# Exploring a nanobody interface, mutant by mutant

The target is the divalent cation tolerance protein from Actinomycetes.

Target sequence: MTHVVVITTTATADAAADLGRAAVTRGLAACAQLVGPIRSIYRWEGAVQDDTEHQCWLKTTLEQVEPLTAFITEHHDYDVPEVIALPVVGGSPAYLDWVSAAVR

Starting nanobody, numbered sequentially along the chain: QVQLVETGGGLVQAGGSLRLSCAASGRTVRFYTMAWFRQAPGTEREFVALIKYSGVAKYADSVKGRFVISRDNDKNMAYLQMNSLKSEDTAIYYCGARSGPRRPGGTGVSDFDYWGQGTQVTVSS

Here is the predicted structure of the unmutated complex.
């Protein structure tokens, strides 16, 4: 069983919480952890931006990445939302077992 | 600078269909959210539908199930297919667009940065 952290970024802490709550409720993730505020530095239309944002970190399995990404893309309020998946290369066995058991 | 040009308005019988088109031109316009708003005489401009670059769409409750928004990202076009038209759909329809990849979007007039000149849709009974 491959475990994954999916990260999405929002403009507000409430938006991150809403996405995380919905993902956990639907069994798409075992856990949603809210991270922020963060500063995001990026280029858009020839200028460097510097924004305050918030993240939702979702603990899940590889099998859930596709449906979770689709869910977040549908419900995210950004025009071009950040949704990325990072592999968990190891961890405490009991915790990872729990993640696998908690998703659909 | 972004320019939006609406076409496809006209007179149609109640229960009929009409398809509006919006052509967008400008730097990076393909990433913009495209929307349709409408304004009947004596009213404020109201949200009808929007479509994100990803293809995700939202609709006003009054048009849900009757109108379908779509886009062609290669041609920078947005379309509004209006089915089962009613007399209360009579209005000037405006194409709107907003820029900025990392900001929350809404369905208010102030959430959109660019506007076309509008196209008249008249539904007769």

All structures and outcomes here are computed predictions, and none has been checked in the lab.

## CDR3 and its neighbour CDR1

What does Gly100Asp/Gly105Ser do to the starting nanobody, our baseline?

Prediction: The modelled interaction gets weaker. In the baseline, Gly100 only grazes target Trp44 and Asp79, while Gly105 makes a backbone-to-backbone hydrogen bond with target Asp77. The mutant cannot be placed reliably, so its contacts are unknown. Aspartate may be repelled by target Asp79, or serine may disturb the loop's backbone, but this pair cannot separate the two possibilities.

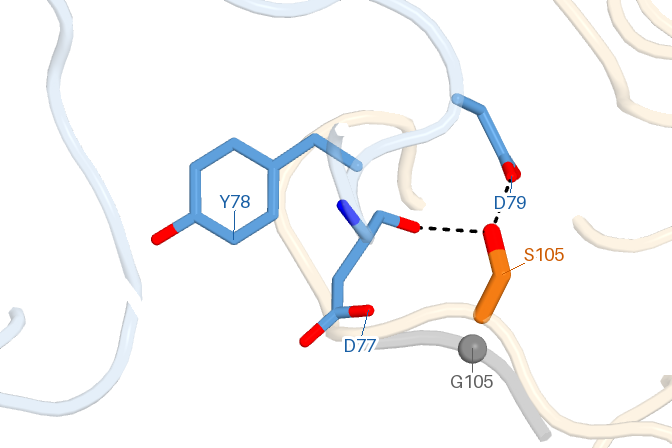
Gly105Ser, with the old side chain in gray, the new one in orange, and target Asp77, Tyr78 and Asp79 in blue. Only one of the repeated predictions is pictured each time, with dashes for its possible hydrogen bonds; a bond that most other predictions lack is treated as absent in the text.

How does Thr33His/Pro101Val fare?

Prediction: The modelled interaction becomes much weaker, with no dependable binding pose. The baseline's Thr33, in CDR1, hydrogen-bonds to target Asp79, and its Pro101, in CDR3, rests against target Trp44 and Val80. Histidine may be too large to stand in for threonine, while valine removes the ring that constrains the backbone.

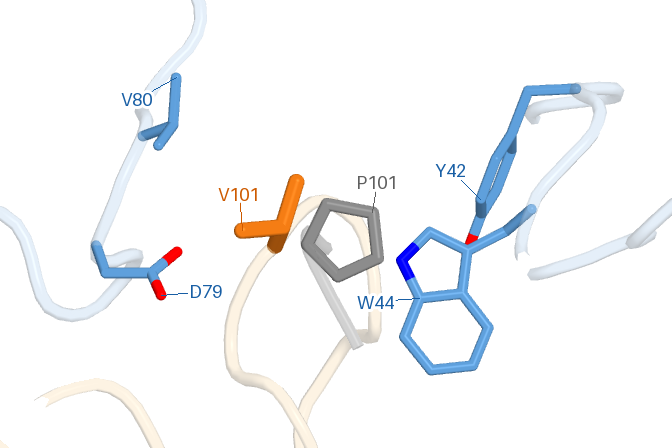
Pro101Val beside target Tyr42, Trp44, Asp79 and Val80.

What happens with Gly100Val?

Prediction: The modelled interaction gets stronger, and this mutant becomes the baseline. Like glycine, valine only brushes target Trp44 and Asp79, so the contact changes lie elsewhere. Binder Ser99 gains a hydrogen bond to target Glu45, and binder Pro104 settles against target Asp77, while binder Tyr32 loses its contacts with target Trp44 and Glu45. Valine allows fewer backbone shapes than glycine and may help by positioning its neighbours.

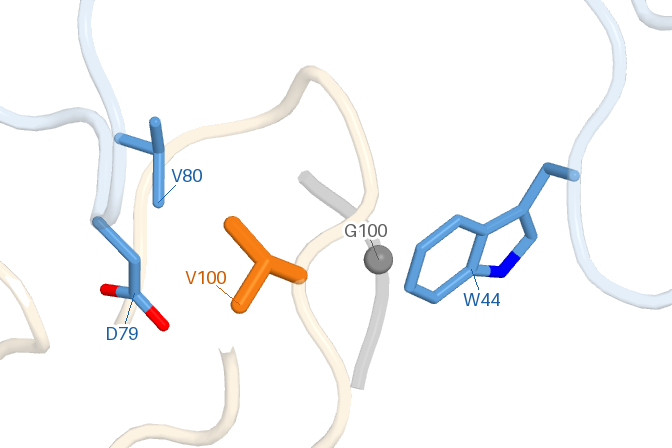
Gly100Val near target Trp44, Asp79 and Val80.

With Val100 carried forward, what is the effect of Arg102Ile/Gly105Asn?

Prediction: A far weaker modelled interaction results, and the nanobody's placement becomes uncertain. Binder Arg102 normally forms salt bridges with target Glu53 and Glu82 and lies against target Tyr42 and Tyr78. Isoleucine has neither its charge nor its reach. Asparagine could also upset the backbone hydrogen bond between position 105 and target Asp77.

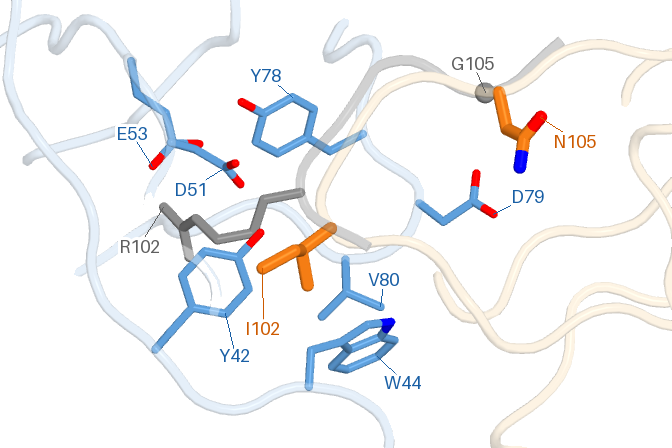
Arg102Ile/Gly105Asn with target residues including Tyr42, Glu53 and Tyr78.

How does Thr33Ile/Ser99Trp compare with the baseline?

Prediction: The modelled interaction weakens sharply. Two binder hydroxyl groups disappear together: that of Thr33, bonded to target Asp79, and that of Ser99, bonded to target Glu45. No trustworthy pose shows where the larger, more hydrophobic replacements go, and neither can be blamed individually.

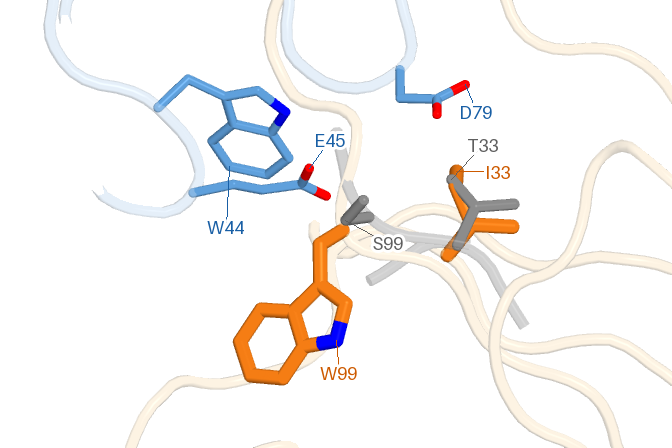
Thr33Ile/Ser99Trp alongside target Trp44, Glu45 and Asp79.

What about Thr33Asn/Val100Glu?

Prediction: This pair makes the modelled interaction much weaker and leaves the pose unresolved. Asparagine is polar, but its geometry may not reproduce the hydrogen bond from Thr33 to target Asp79. Glutamate replaces a valine that lightly touches the same aspartate, so charge repulsion is also plausible.

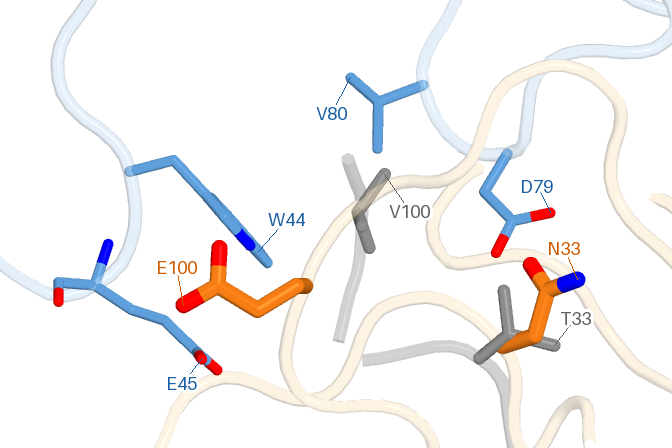
Thr33Asn/Val100Glu laid onto the earlier design's pose, near target Trp44, Glu45, Asp79 and Val80.

What does Ser99Pro do?

Prediction: The modelled interaction is far weaker. Proline cannot supply the hydroxyl that binder Ser99 offers target Glu45, and it also restricts the backbone and removes its amide hydrogen. Without a reliable structure for the mutant, a distorted loop is as plausible an explanation as the missing bond.

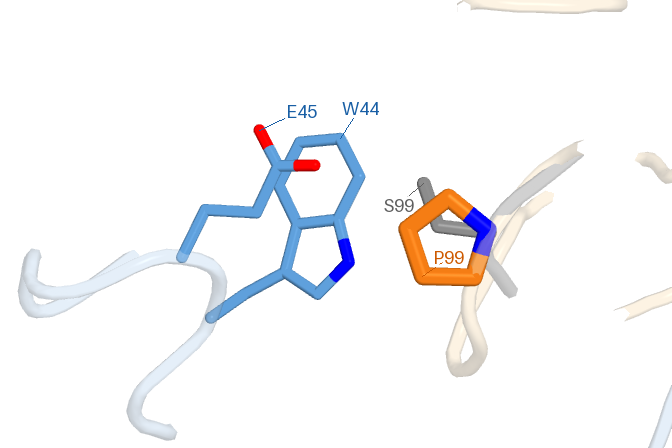
Ser99Pro next to target Trp44 and Glu45.

Further along CDR3, how does Pro104Leu turn out?

Prediction: It greatly weakens the modelled interaction, and no convincing pose emerges. The compact ring of binder Pro104 nestles against target Ala11, Asp77 and Tyr78. Leucine is also nonpolar, which suggests that this spot depends on proline's shape or stiffness more than on hydrophobicity alone.

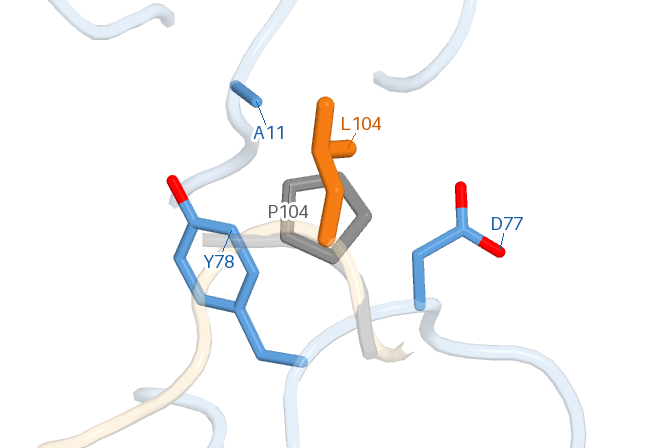
Pro104Leu with target Ala11, Asp77 and Tyr78.

## The charged side chains of CDR2 and CDR3

What follows from Lys52Arg in CDR2?

Prediction: The modelled interaction is essentially unchanged, so the baseline keeps lysine. Lys52 hydrogen-bonds to the backbone of target His76 and Tyr78 and leans on target Asp79. Arginine retains these contacts, adds a salt bridge to that aspartate, and gains packing and a hydrogen bond with target Asp77. Meanwhile, binder Val56 loses contact with target Glu74. A richer local network need not improve the whole interface.

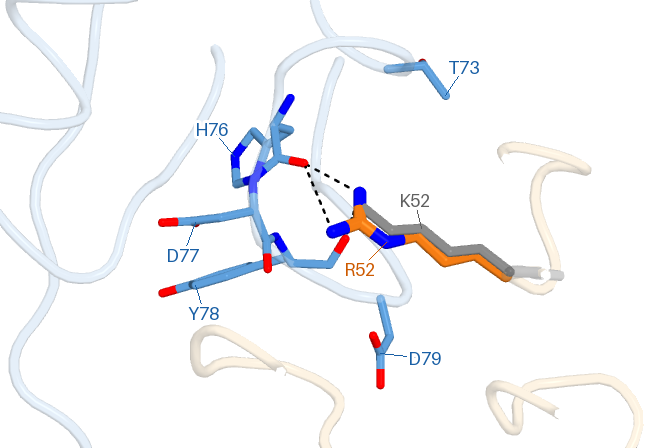
Lys52Arg among target Thr73, His76, Asp77, Tyr78 and Asp79.

How does the interface respond to Ser99Val/Arg102Val?

Prediction: The modelled interaction gets much weaker, and the complex has no dependable arrangement. Valine can replace neither the hydrogen bond from Ser99 to target Glu45 nor the salt bridges from Arg102 to target Glu53 and Glu82. Stripping polar partners from this acidic surface is a likely cause, although each mutation's share is unknown.

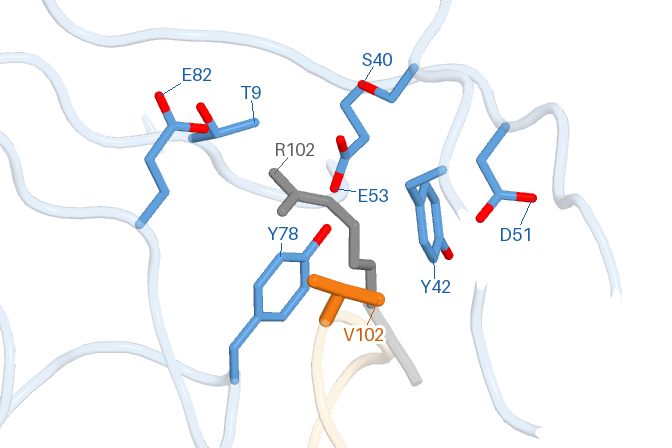
Arg102Val with target residues including Tyr42, Glu53, Tyr78 and Glu82.

And Arg102Lys?

Prediction: The modelled interaction weakens. Lysine still lies against target Tyr42 and Tyr78 and pairs with target Glu53, but the salt bridge to target Glu82 and a backbone hydrogen bond to target Tyr42 are gone. New contacts from binder Tyr32, Ser99 and Pro101 do not make up the difference. Arginine's broad guanidinium group seems better suited to engaging two glutamates than lysine's single amino group.

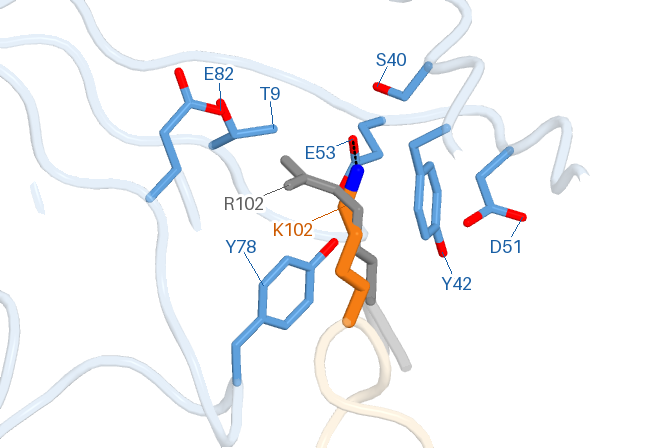
Arg102Lys near target Tyr42, Glu53, Tyr78 and Glu82.

What does the same exchange do in Arg98Lys?

Prediction: Here the modelled interaction becomes far weaker. Arg98, at the start of CDR3, forms a salt bridge with target Asp79, whereas the lysine mutant cannot be positioned with confidence. Since the positive charge is preserved, arginine's length or hydrogen-bonding geometry probably matters.

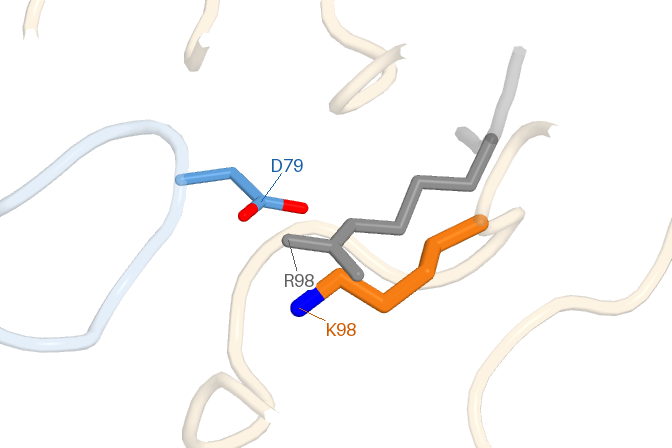
Arg98Lys beside target Asp79.

## Packing around CDR2 and CDR3

What is the result of Ser54Thr in CDR2?

Prediction: The modelled interaction gets weaker. Ser54 just grazes target Thr73, and threonine makes no consistent target contact. Nearby, binder Lys52 loses its hydrogen bond to the backbone of target Tyr78, and binder Val56 comes away from target Thr73 and Glu74. The added methyl group may shift CDR2, allowing a peripheral residue to affect its neighbours' contacts.

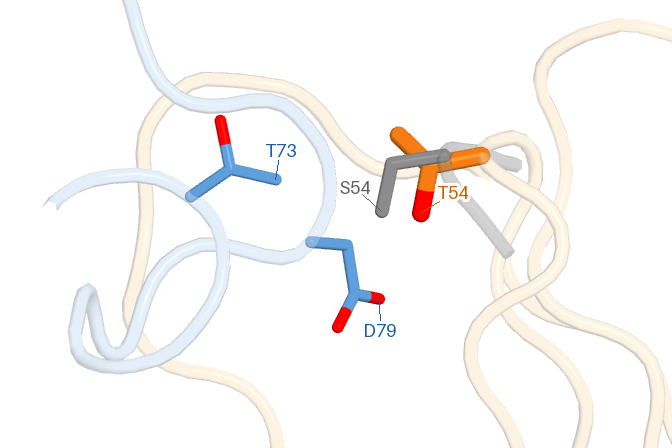
Ser54Thr with target Thr73 and Asp79.

How does Pro101Val behave on its own?

Prediction: It gives a weaker modelled interaction. Valine rests on target Trp44 as proline does, but binder Arg102 loses its packing against target Glu53 and Tyr78 while gaining a hydrogen bond to target Ser40. Proline may therefore help aim the arginine next door.

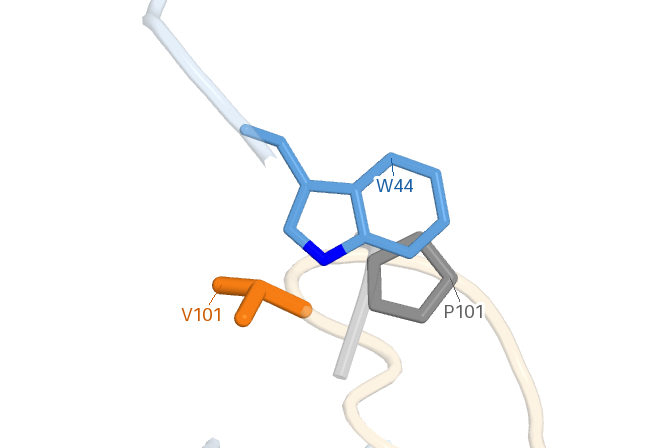
Pro101Val next to target Trp44.

Where does Ser99His/Pro104Ile lead?

Prediction: The modelled interaction weakens greatly, leaving no reliable pose. The pair replaces the serine bonded to target Glu45 and the proline fitted against target Ala11, Asp77 and Tyr78. Given the Pro104Leu result, losing proline could be enough, though histidine may contribute.

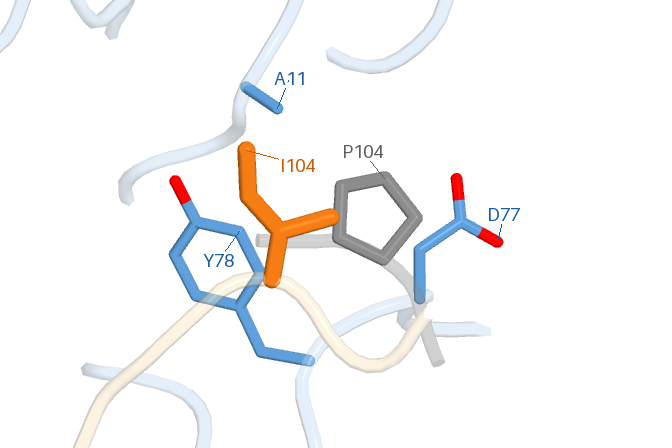
Pro104Ile near target Ala11, Asp77 and Tyr78.

Back in CDR2, what does Val56Pro do?

Prediction: The modelled interaction ends up much weaker. Binder Val56 sits against Thr73 and Glu74 on a target helix, and the mutant's placement is too uncertain to show what replaces that contact. Proline may bend CDR2 into an unsuitable shape as well as removing valine's packing surface.

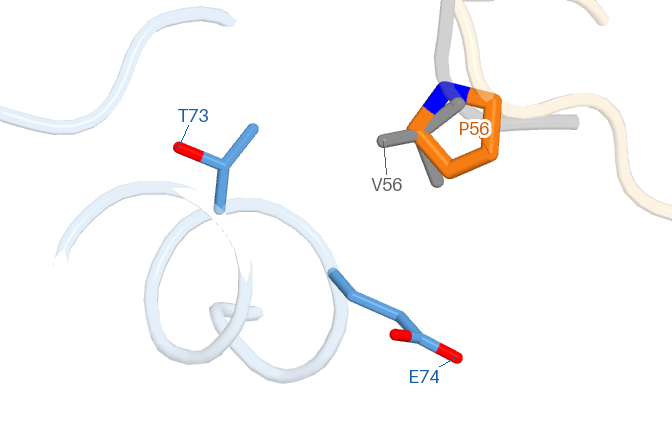
Val56Pro alongside target Thr73 and Glu74.

## CDR3 at the target's aromatic strand

What comes of Ser99Trp/Gly105Ala?

Prediction: The modelled interaction gets much stronger, and both mutations join Val100 in the baseline. Position 99 trades its hydrogen bond to target Glu45 for packing against target Trp44 and Val80, plus a backbone hydrogen bond to that tryptophan. Ala105 only brushes target Asp77, giving up glycine's backbone bond. Binder Arg103 gains packing against target Trp44, while binder Arg102 loses its packing against target Tyr78.

A large indole ring covering a hydrophobic patch is an appealing explanation, but neither mutation is tested alone. Trp99 also appears in the much weaker prediction for Thr33Ile/Ser99Trp, so the accompanying mutation matters.

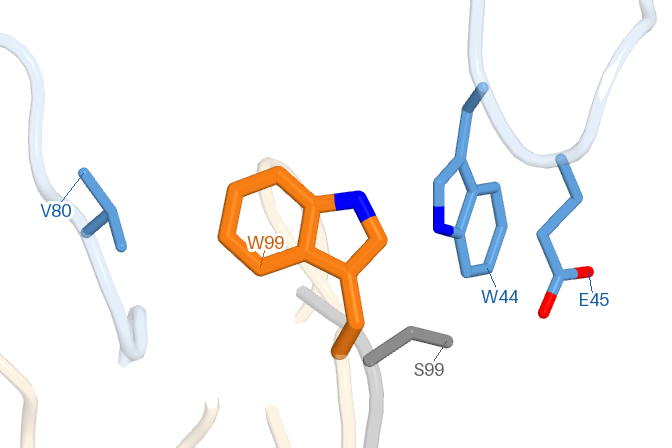
Ser99Trp with target Trp44, Glu45 and Val80.

On this baseline, how does Arg102Tyr/Arg103Gln fare?

Prediction: The modelled interaction is much weaker, with no credible pose. In the baseline, Arg102 pairs with target Glu53 and Glu82. Binder Arg103 lies on target Trp44, hydrogen-bonds to target Gln49 and forms a salt bridge with target Asp51. Both replacements can hydrogen-bond but are neutral, so lost charge pairing is a likely cause.

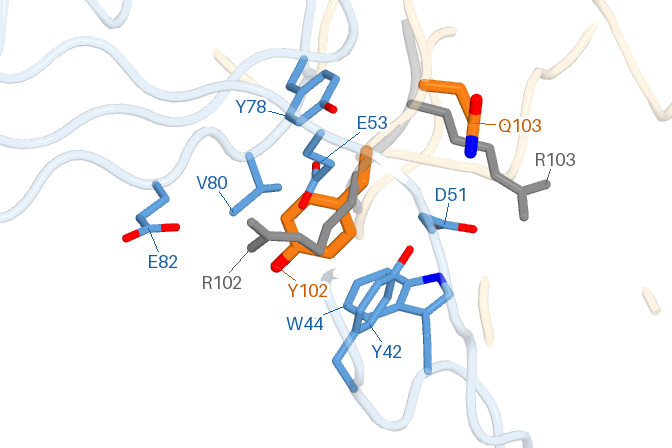
Arg102Tyr/Arg103Gln among target residues including Tyr42, Trp44, Asp51, Glu53 and Glu82.

What changes with Val100Trp/Pro101Tyr?

Prediction: The modelled interaction gets far weaker. Trp100 presses against target Val80, where valine had only glancing contacts nearby, and position 101 switches from target Trp44 to target Tyr42. Binder Arg102 regains packing with target Tyr78, and binder Ala105 forms a backbone bond to target Asp77. However, target Trp44 also loses its hydrogen bond with binder Trp99 and its packing with binder Arg103. The two bulky rings may rearrange the loop at the expense of that cluster.

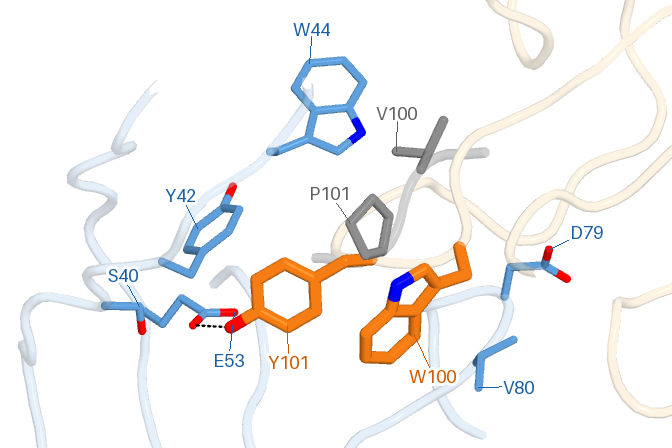
Val100Trp/Pro101Tyr near target residues including Tyr42, Trp44 and Val80.

## The whole interface

The best design overall is Ser99Trp/Gly100Val/Gly105Ala. Its modelled interaction is much stronger than the starting nanobody's, though confidence in the predicted interface is moderate.

Final sequence: QVQLVETGGGLVQAGGSLRLSCAASGRTVRFYTMAWFRQAPGTEREFVALIKYSGVAKYADSVKGRFVISRDNDKNMAYLQMNSLKSEDTAIYYCGARWVPRRPAGTGVSDFDYWGQGTQVTVSS

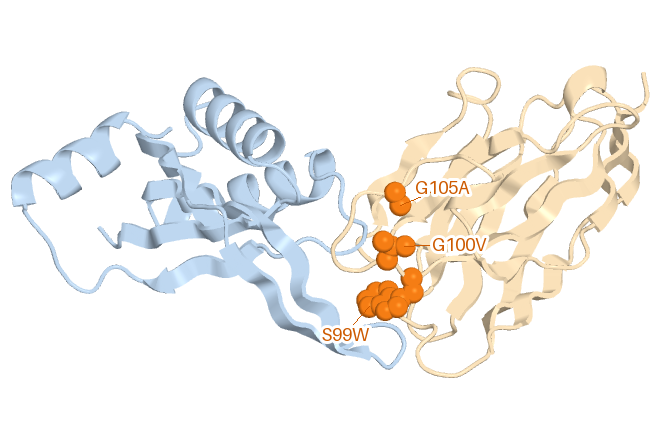
The final complex, with the target in pale blue, the binder in pale orange and the side chains that differ from the start as orange spheres.

The predictions favor a binder that covers the hydrophobic patch at target Trp44 and Val80 while supplying partners for the surrounding acids. Binder Trp99, Pro101 and Arg103 gather around that tryptophan. Valine suits binder position 100, apparently by shaping the loop, and alanine at 105 is supported only in combination with Trp99.

For the acids, the favored design uses three arginines: Arg98 for target Asp79, Arg102 for target Glu53 and Glu82, and Arg103 for target Asp51. Lysine falls short at 98 and 102, whereas either basic residue serves at 52, facing the target backbone. Smaller binder residues complete the fit, with Thr33 bonding to target Asp79, Val56 against the target helix, Ser54 nearby, and Pro104 against target Ala11, Asp77 and Tyr78. Binder Asp113 remains close to the like charge of target Glu45, an untested possible liability.

The predictions argue against replacing the binder's prolines at 101 and 104, introducing proline at 56 or 99, or using threonine at 54. Evidence from paired mutations alone also cautions against replacing Thr33, neutralizing Arg102 and Arg103, placing an acid at 100, or crowding 100 and 101 with aromatic rings.